Q: Which surface of the target does this binder cover? The target is a PadR family transcriptional regulator from Natrialbaceae, and the design is an 82-residue minibinder.

Target: MYADSNDTDKRNATSKNTRNSRNGDIQSIAADLTKFQVRILAILAADDRYGLAVKEELSEYYGEEINHGRLYPNLDDLVGQELVDKSELDKRTNNYAISPKGKAALEYEMEWLEEQITEGDGE

Starting binder: SEDYAELTVDEVMELVERAERGEVSSLEVALLLDELGYALYSPVGSQIPPFKNLSEEERRMIEEAIRRLEALLKRARAEEAQ

This is the structural model for those sequences.
Amino acid sequence: MYADSNDTDKRNATSKNTRNSRNGDIQSIAADLTKFQVRILAILAADDRYGLAVKEELSEYYGEEINHGRLYPNLDDLVGQELVDKSELDKRTNNYAISPKGKAALEYEMEWLEEQITEGDGE
Amino acid sequence: SEDYAELTVDEVMELVERAERGEVSSLEVALLLDELGYALYSPVGSQIPPFKNLSEEERRMIEEAIRRLEALLKRARAEEAQ
Repeated sequence: MYADSNDTDKRNATSKNTRNSRNGDIQSIAADLTKFQVRILAILAADDRYGLAVKEELSEYYGEEINHGRLYPNLDDLVGQELVDKSELDKRTNNYAISPKGKAALEYEMEWLEEQITEGDGE
Repeated sequence: SEDYAELTVDEVMELVERAERGEVSSLEVALLLDELGYALYSPVGSQIPPFKNLSEEERRMIEEAIRRLEALLKRARAEEAQ
């Protein structure tokens, strides 16, 4: 059985002004973050860091050494999504800071998780 | 720009040797390691000279530098924890 993307077609047909709901973008971004990326954002929310410092804090959290090949592509991905701002700390060293958009995405994820936990307590 | 001096592969290897002789602070070792990791493993960083067009031999030299700096930093971190 083969089905076309009818939902997509409907959205295109009714695309006047409804697509860019602000909260929908943050929710979509938060839902797509990996656990690894959420922890990077959390580390940067506490303070700005250069790349190796992020690596060391992740390694402490995971109880194992995080390699460069996992770290830097994820940092670049977060920068490309504008969730992390990259600047030069030193002539050869990048500084990473969580952006307002990154903070919003992180907060959305944390609030959603907290809501799930506290709903269980409401009984 | 004039205040940003880009390191050549040879200068990296010389800095690694100085670090192994104890002539470079642990912070400078960490910052050099960060730069090299970014240069080799970041899709963005690998496009920045002088690391953009590394020969196969030059790439191996930088990978060796990374391994040596990691070993050095791991030892320094362990000593600080004592």

A: It covers a helical patch including the target's Leu52, His68, Tyr72 and Asp76, plus the strands and loop from Lys86 to Tyr96. The binder's second helix supplies much of the contact. All structures here, and all verdicts on whether binding rises, falls or holds, are computed rather than measured. Each variant is built on and compared with the best design so far, called the reference.

Q: The binder's Val44, in helix 3, rests against the target's Asp76 and hydrogen-bonds to it through the backbone. How does binding shift, if at all, with V44E?

A: Predicted binding shifts downward, and no reliable pose emerges. A carboxylate beside Asp76 may be unwelcome, at least in this background.

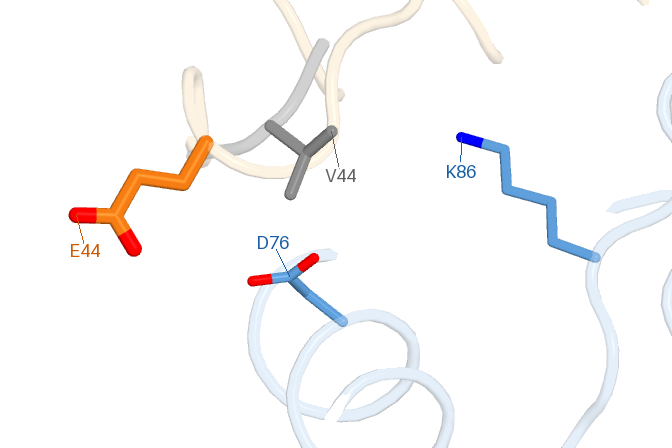
V44E is shown near target Asp76 and Lys86, with the old side chain gray, the new one orange and target residues blue. In every panel, a dashed line is a polar contact in that particular model; the description keeps to bonds found in a majority of the models.

Q: The binder's Tyr38, in helix 2, touches target Tyr72 and Asn94 and hydrogen-bonds to Lys86. Suppose I claim Y38I binds better than the reference. Do you agree?

A: I disagree; it is predicted to bind worse, with an uncertain placement. Losing both the ring and its hydroxyl probably costs packing and a polar anchor.

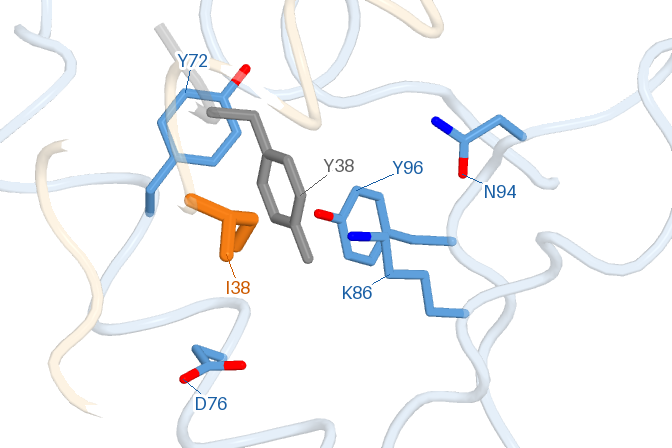
Y38I is shown with target Tyr72, Lys86 and Asn94.

Q: Leu7, in a binder loop, leans on target Arg92. Is L7I a poorer binder?

A: No, it is predicted to be better and becomes the reference. Ile7 has no steady target contact, and binder Tyr38 loses its packing against target Asn94, so the contacts don't explain the gain.

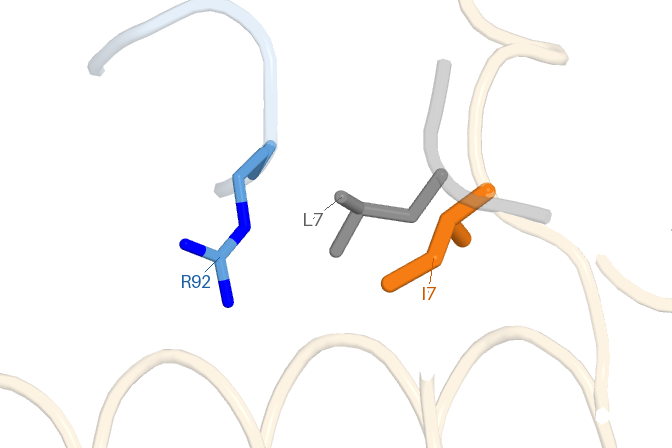
L7I is shown with target Arg92.

Q: The binder's Gly37 in helix 2 grazes target His68 and Tyr72, its Pro43 in helix 3 meets Pro73 and Asp76, and its Glu70 in helix 4 hydrogen-bonds to His68. How would you classify binding with G37T+P43Y+E70Y?

A: Sharply decreased in the prediction, with no dependable pose. Larger side chains may crowd the interface, but no single replacement can be blamed.

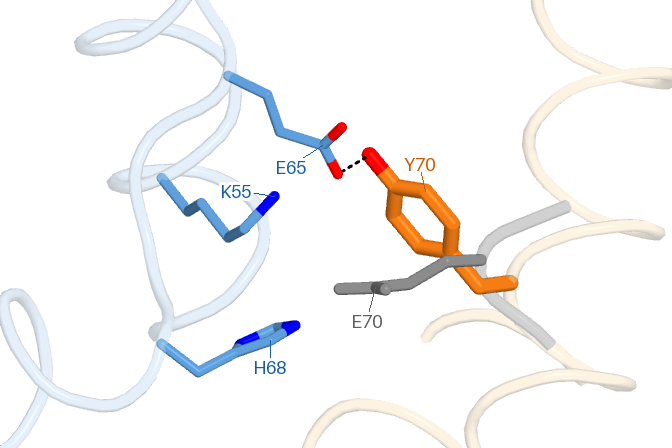
E70Y is shown with target Lys55, Glu65 and His68.

Q: The binder's loop residue Tyr4 lies against target Lys91. Does Y4D reduce affinity?

A: Yes, computed affinity seems to decrease, and the pose is unresolved. A ring along the lysine's hydrocarbon stem may be worth more than an opposite charge.

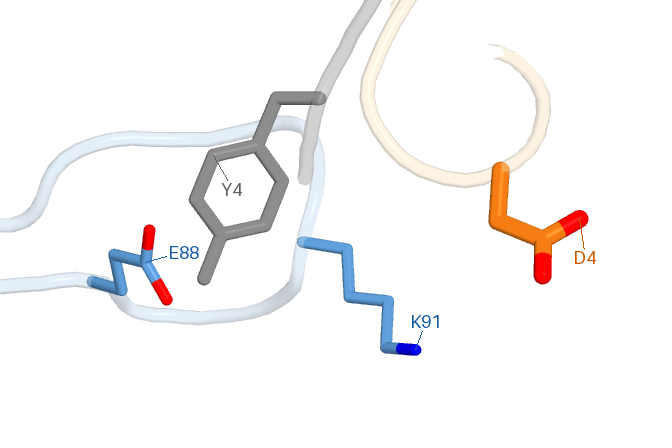
Y4D, laid onto the earlier design's pose, is shown with target Glu88 and Lys91.

Q: Binder Gly37 only brushes target His68 and Tyr72. Is G37A deleterious?

A: No, it is predicted to be advantageous and is carried forward. Ala37 packs against both rings, although binder Asp34 loses a backbone hydrogen bond to target Tyr72. A methyl probably fills a small gap and steadies the helix.

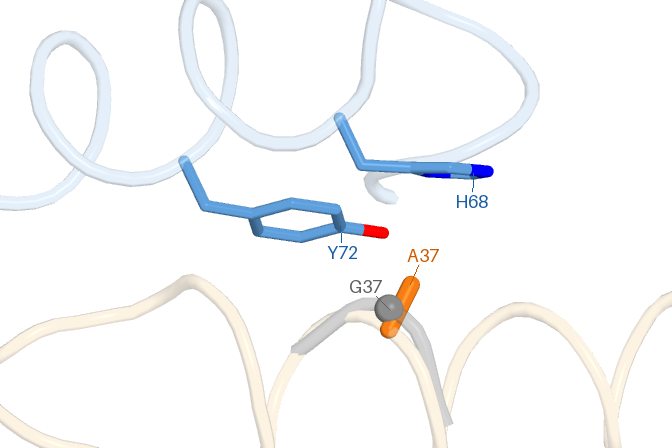
G37A is shown with target His68 and Tyr72.

Q: The binder's Tyr41 in helix 2 covers target His68, Gly69 and Tyr72, its Val44 contacts Asp76, and its Lys74 in helix 4 hardly reaches Glu65. Which way does binding move with Y41W+V44W+K74M?

A: Far downward in the model, without a trustworthy placement. Two tryptophans may be too bulky, though the replacements aren't separated.

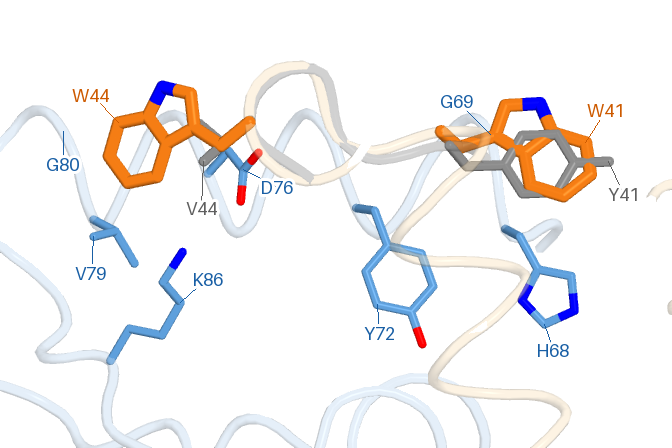
Y41W+V44W is shown with target His68, Gly69, Tyr72, Asp76 and Lys86.

Q: Binder Tyr38 still touches target Tyr72 and hydrogen-bonds to Lys86. Would you agree that Y38D beats the reference?

A: No, its predicted binding is far worse. Yet Asp38 contacts target Tyr72, forms a salt bridge with Lys86 and hydrogen-bonds to Asn94 and Tyr96, while neighboring contacts rearrange. Since isoleucine also loses, tyrosine's ring likely provides something these polar bonds cannot replace.

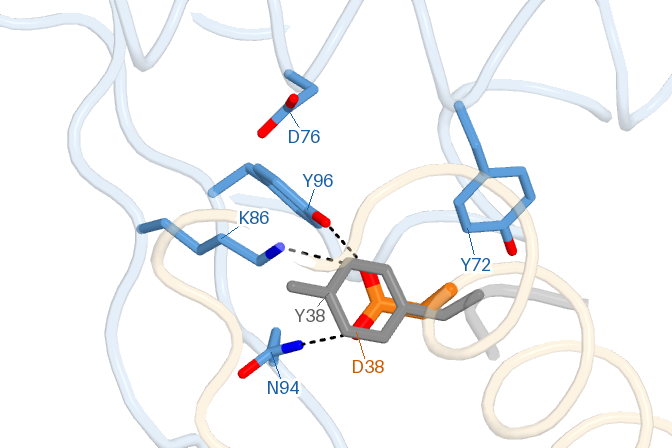
Y38D is shown with target Tyr72, Lys86, Asn94 and Tyr96.

Q: Ser42, in a binder loop, touches target Tyr72 and hydrogen-bonds to Asp76. Does S42L make a poorer binder?

A: Yes, a much poorer one by prediction, with no settled pose. Leucine cannot make that side-chain hydrogen bond and may not fit.

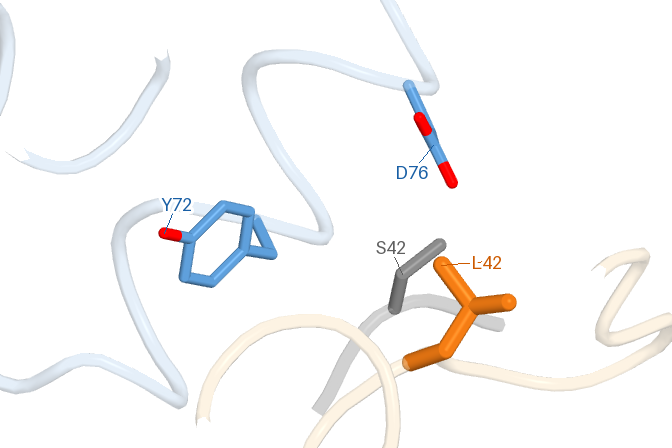
S42L is shown with target Tyr72 and Asp76.

Q: The binder's Arg77, in helix 4, forms a salt bridge with target Glu56. Is binding increased, decreased or unchanged by R77N?

A: Decreased, as modelled. Asn77 makes no lasting target contact, presumably because it is short and uncharged.

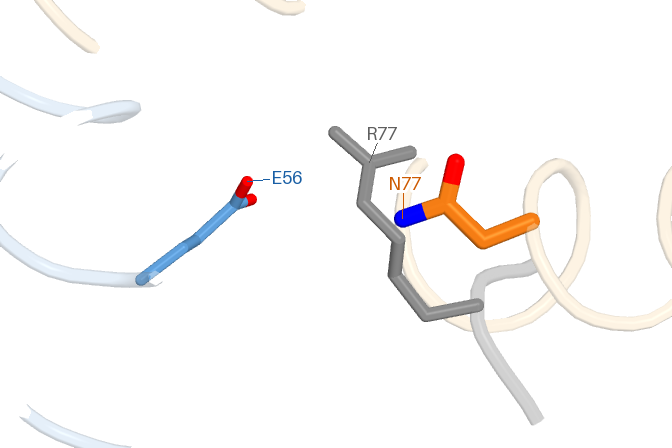
R77N is shown with target Glu56.

Q: The binder's Leu31, in helix 2, sits against target Tyr50 and Thr93. Does L31Y lower affinity?

A: No, predicted affinity seems to increase, making this the reference. Tyr31 keeps both contacts and adds target Leu89, suggesting that its ring spans this patch better.

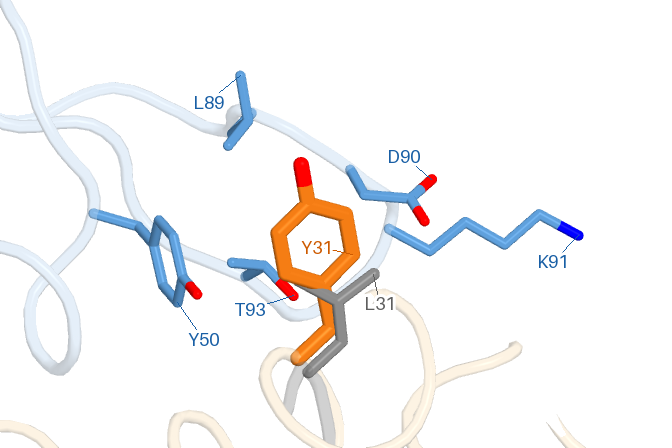
L31Y is shown with target Tyr50, Leu89 and Thr93.

Q: The binder's loop residue Asp3 has no steady contact, its Glu35 in helix 2 packs and pairs with target Arg92, and its Val44 still meets Asp76. Is D3Y+E35F+V44E harmful?

A: No, it is predicted to help, and all three are kept. Tyr3 touches target Glu88, Lys91 and Arg92, while Phe35 lies on Arg92 without the salt bridge. Glu44 keeps the backbone bond to target Asp76 and pairs with Lys86, perhaps offsetting repulsion from Asp76. No replacement earns individual credit, and V44E alone loses in the starting background.

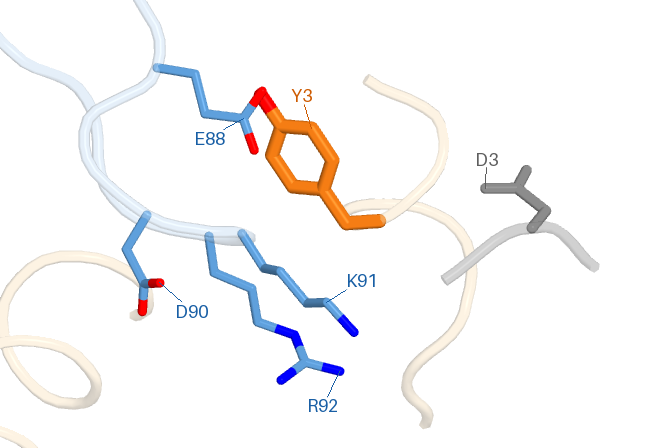
D3Y, with the old binder laid onto the new pose, is shown near target Glu88, Lys91 and Arg92.

Q: With binder Phe35 resting on target Arg92, how does F35R shift binding?

A: Upward, by prediction, giving a new reference. Arg35 only skims target Arg92 and Thr93, but binder Tyr31 now reaches Arg92, and binder Asp34 gains packing and a hydrogen bond with Thr93. The benefit may come through these neighbors.

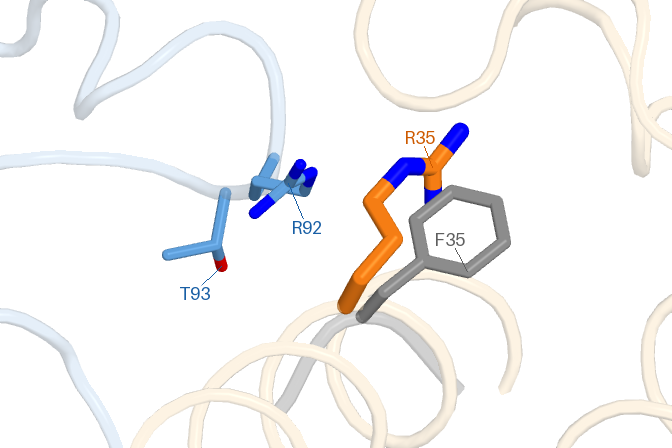
F35R is shown with target Arg92 and Thr93.

Q: Binder Arg77 still pairs with target Glu56. My claim is that R77N improves on this reference. Agree or disagree?

A: Disagree; modelled binding is far worse. Asn77 again finds no steady partner, so the salt bridge appears valuable in both backgrounds.

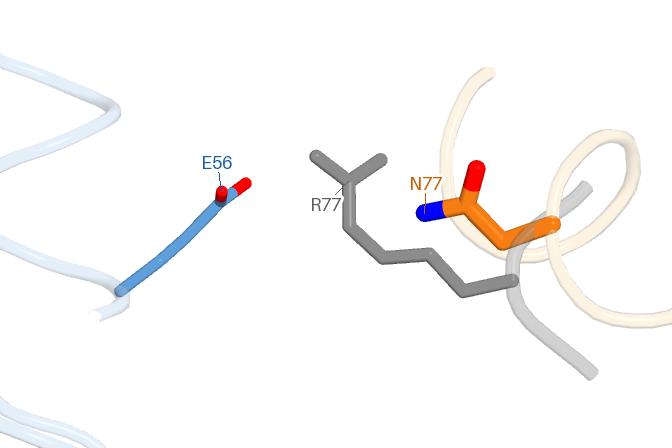
R77N is shown beside target Glu56.

Q: Binder Tyr3 now rests on target Glu88. Is the reversal Y3D a poorer binder?

A: No, it is predicted to be about equivalent, and the reference keeps Tyr3. Asp3 grazes target Lys91, and binder Tyr4 gains a backbone hydrogen bond to that lysine. The ring at position 3 seems dispensable here.

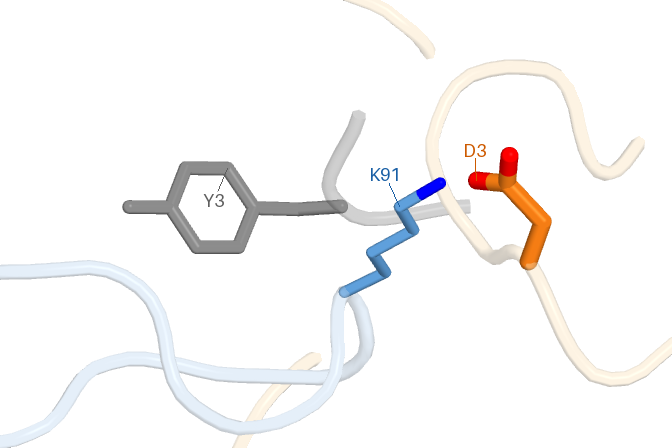
Y3D, with the old binder laid onto the new pose, is shown near target Lys91.

Q: Binder Arg35 makes only glancing contact with target Arg92 and Thr93. How do you classify the effect of R35E?

A: Predicted binding is greatly decreased. Glu35 regains its salt bridge with target Arg92, but binder Tyr4 and Tyr31 lose their packing there, and binder Asp34 loses its hydrogen bond to Thr93. The bridge may hold Arg92 away from more useful contacts.

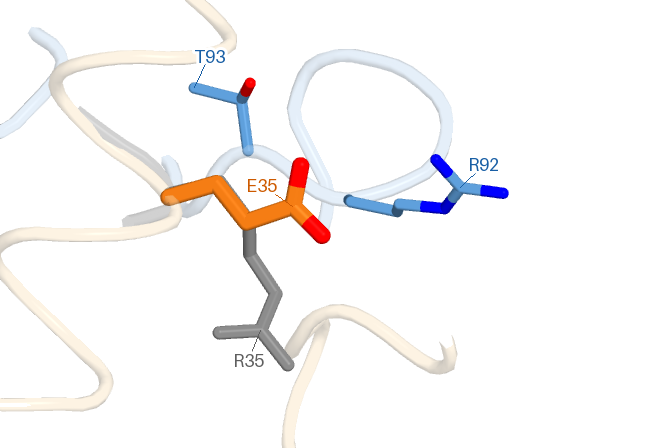
R35E is shown with target Arg92 and Thr93.

Q: Binder Tyr41 lies over target His68, Gly69 and Tyr72. Does Y41H weaken affinity?

A: Yes, computed affinity seems to fall. His41 touches the same residues, so the contacts give no clear explanation; its smaller, more polar ring may cover them less well.

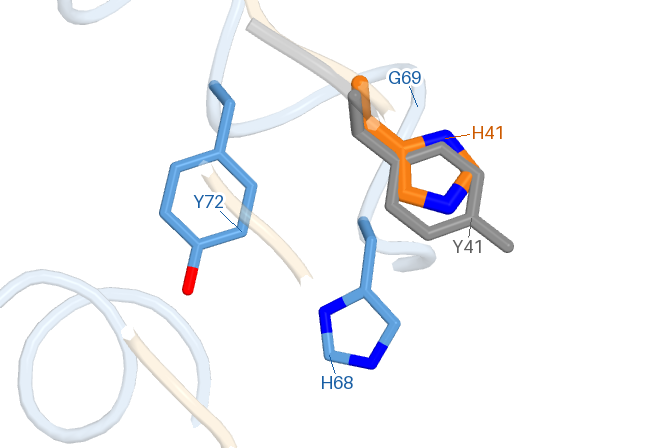
Y41H is shown with target His68, Gly69 and Tyr72.

Q: The binder's Glu28, in helix 2, forms a salt bridge with target Arg92. Is E28R deleterious?

A: Yes, it is predicted to be. Arg28 packs against Arg92, probably trading attraction for repulsion.

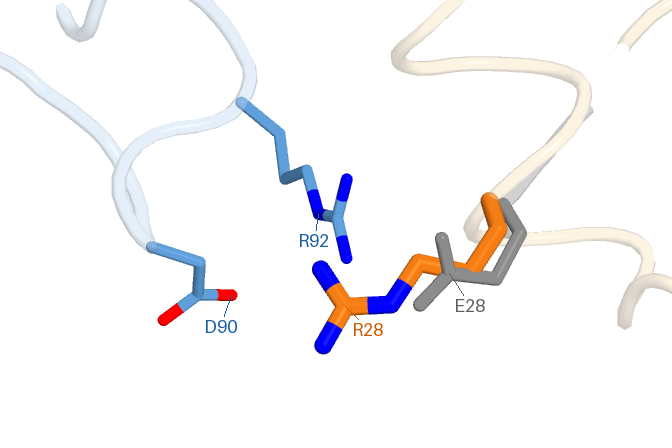
E28R is shown with target Asp90 and Arg92.

Q: Which design comes out best overall?

A: The one carrying D3Y+L7I+L31Y+E35R+G37A+V44E. It is predicted to bind far better than the start, with a confidently modelled interface.

Its sequence: SEYYAEITVDEVMELVERAERGEVSSLEVAYLLDRLAYALYSPEGSQIPPFKNLSEEERRMIEEAIRRLEALLKRARAEEAQ

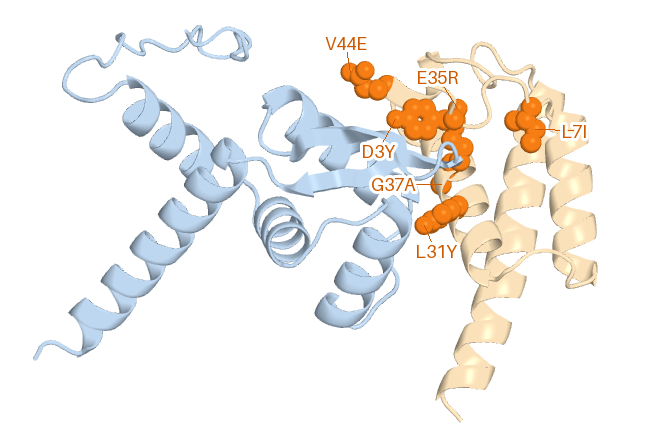
The whole final complex is shown with the target pale blue, the binder pale orange and side chains that differ from the start as orange spheres.

Q: What does this target want from a binder?

A: The predictions favor tyrosines along helix 2: Tyr31 against target Tyr50, Leu89 and Thr93, Tyr38 against Tyr72 and Lys86, and Tyr41 over His68, Gly69 and Tyr72, with a small Ala37 alongside. Binder Asp34, never varied, hydrogen-bonds to the target backbone at Gly51 and Leu52, and to Tyr72 and Thr93.

Around that core they favor polar partners: binder Ser42 for target Asp76, Arg77 for target Glu56, and Glu28 for target Arg92. They disfavor removing the tyrosines at binder positions 4, 38 and 41, leucine at 42, and several bulky additions together near the target's His68 to Asp76 stretch. At binder position 35 they prefer arginine to glutamate, so an added salt bridge needs weighing against the contacts it may displace.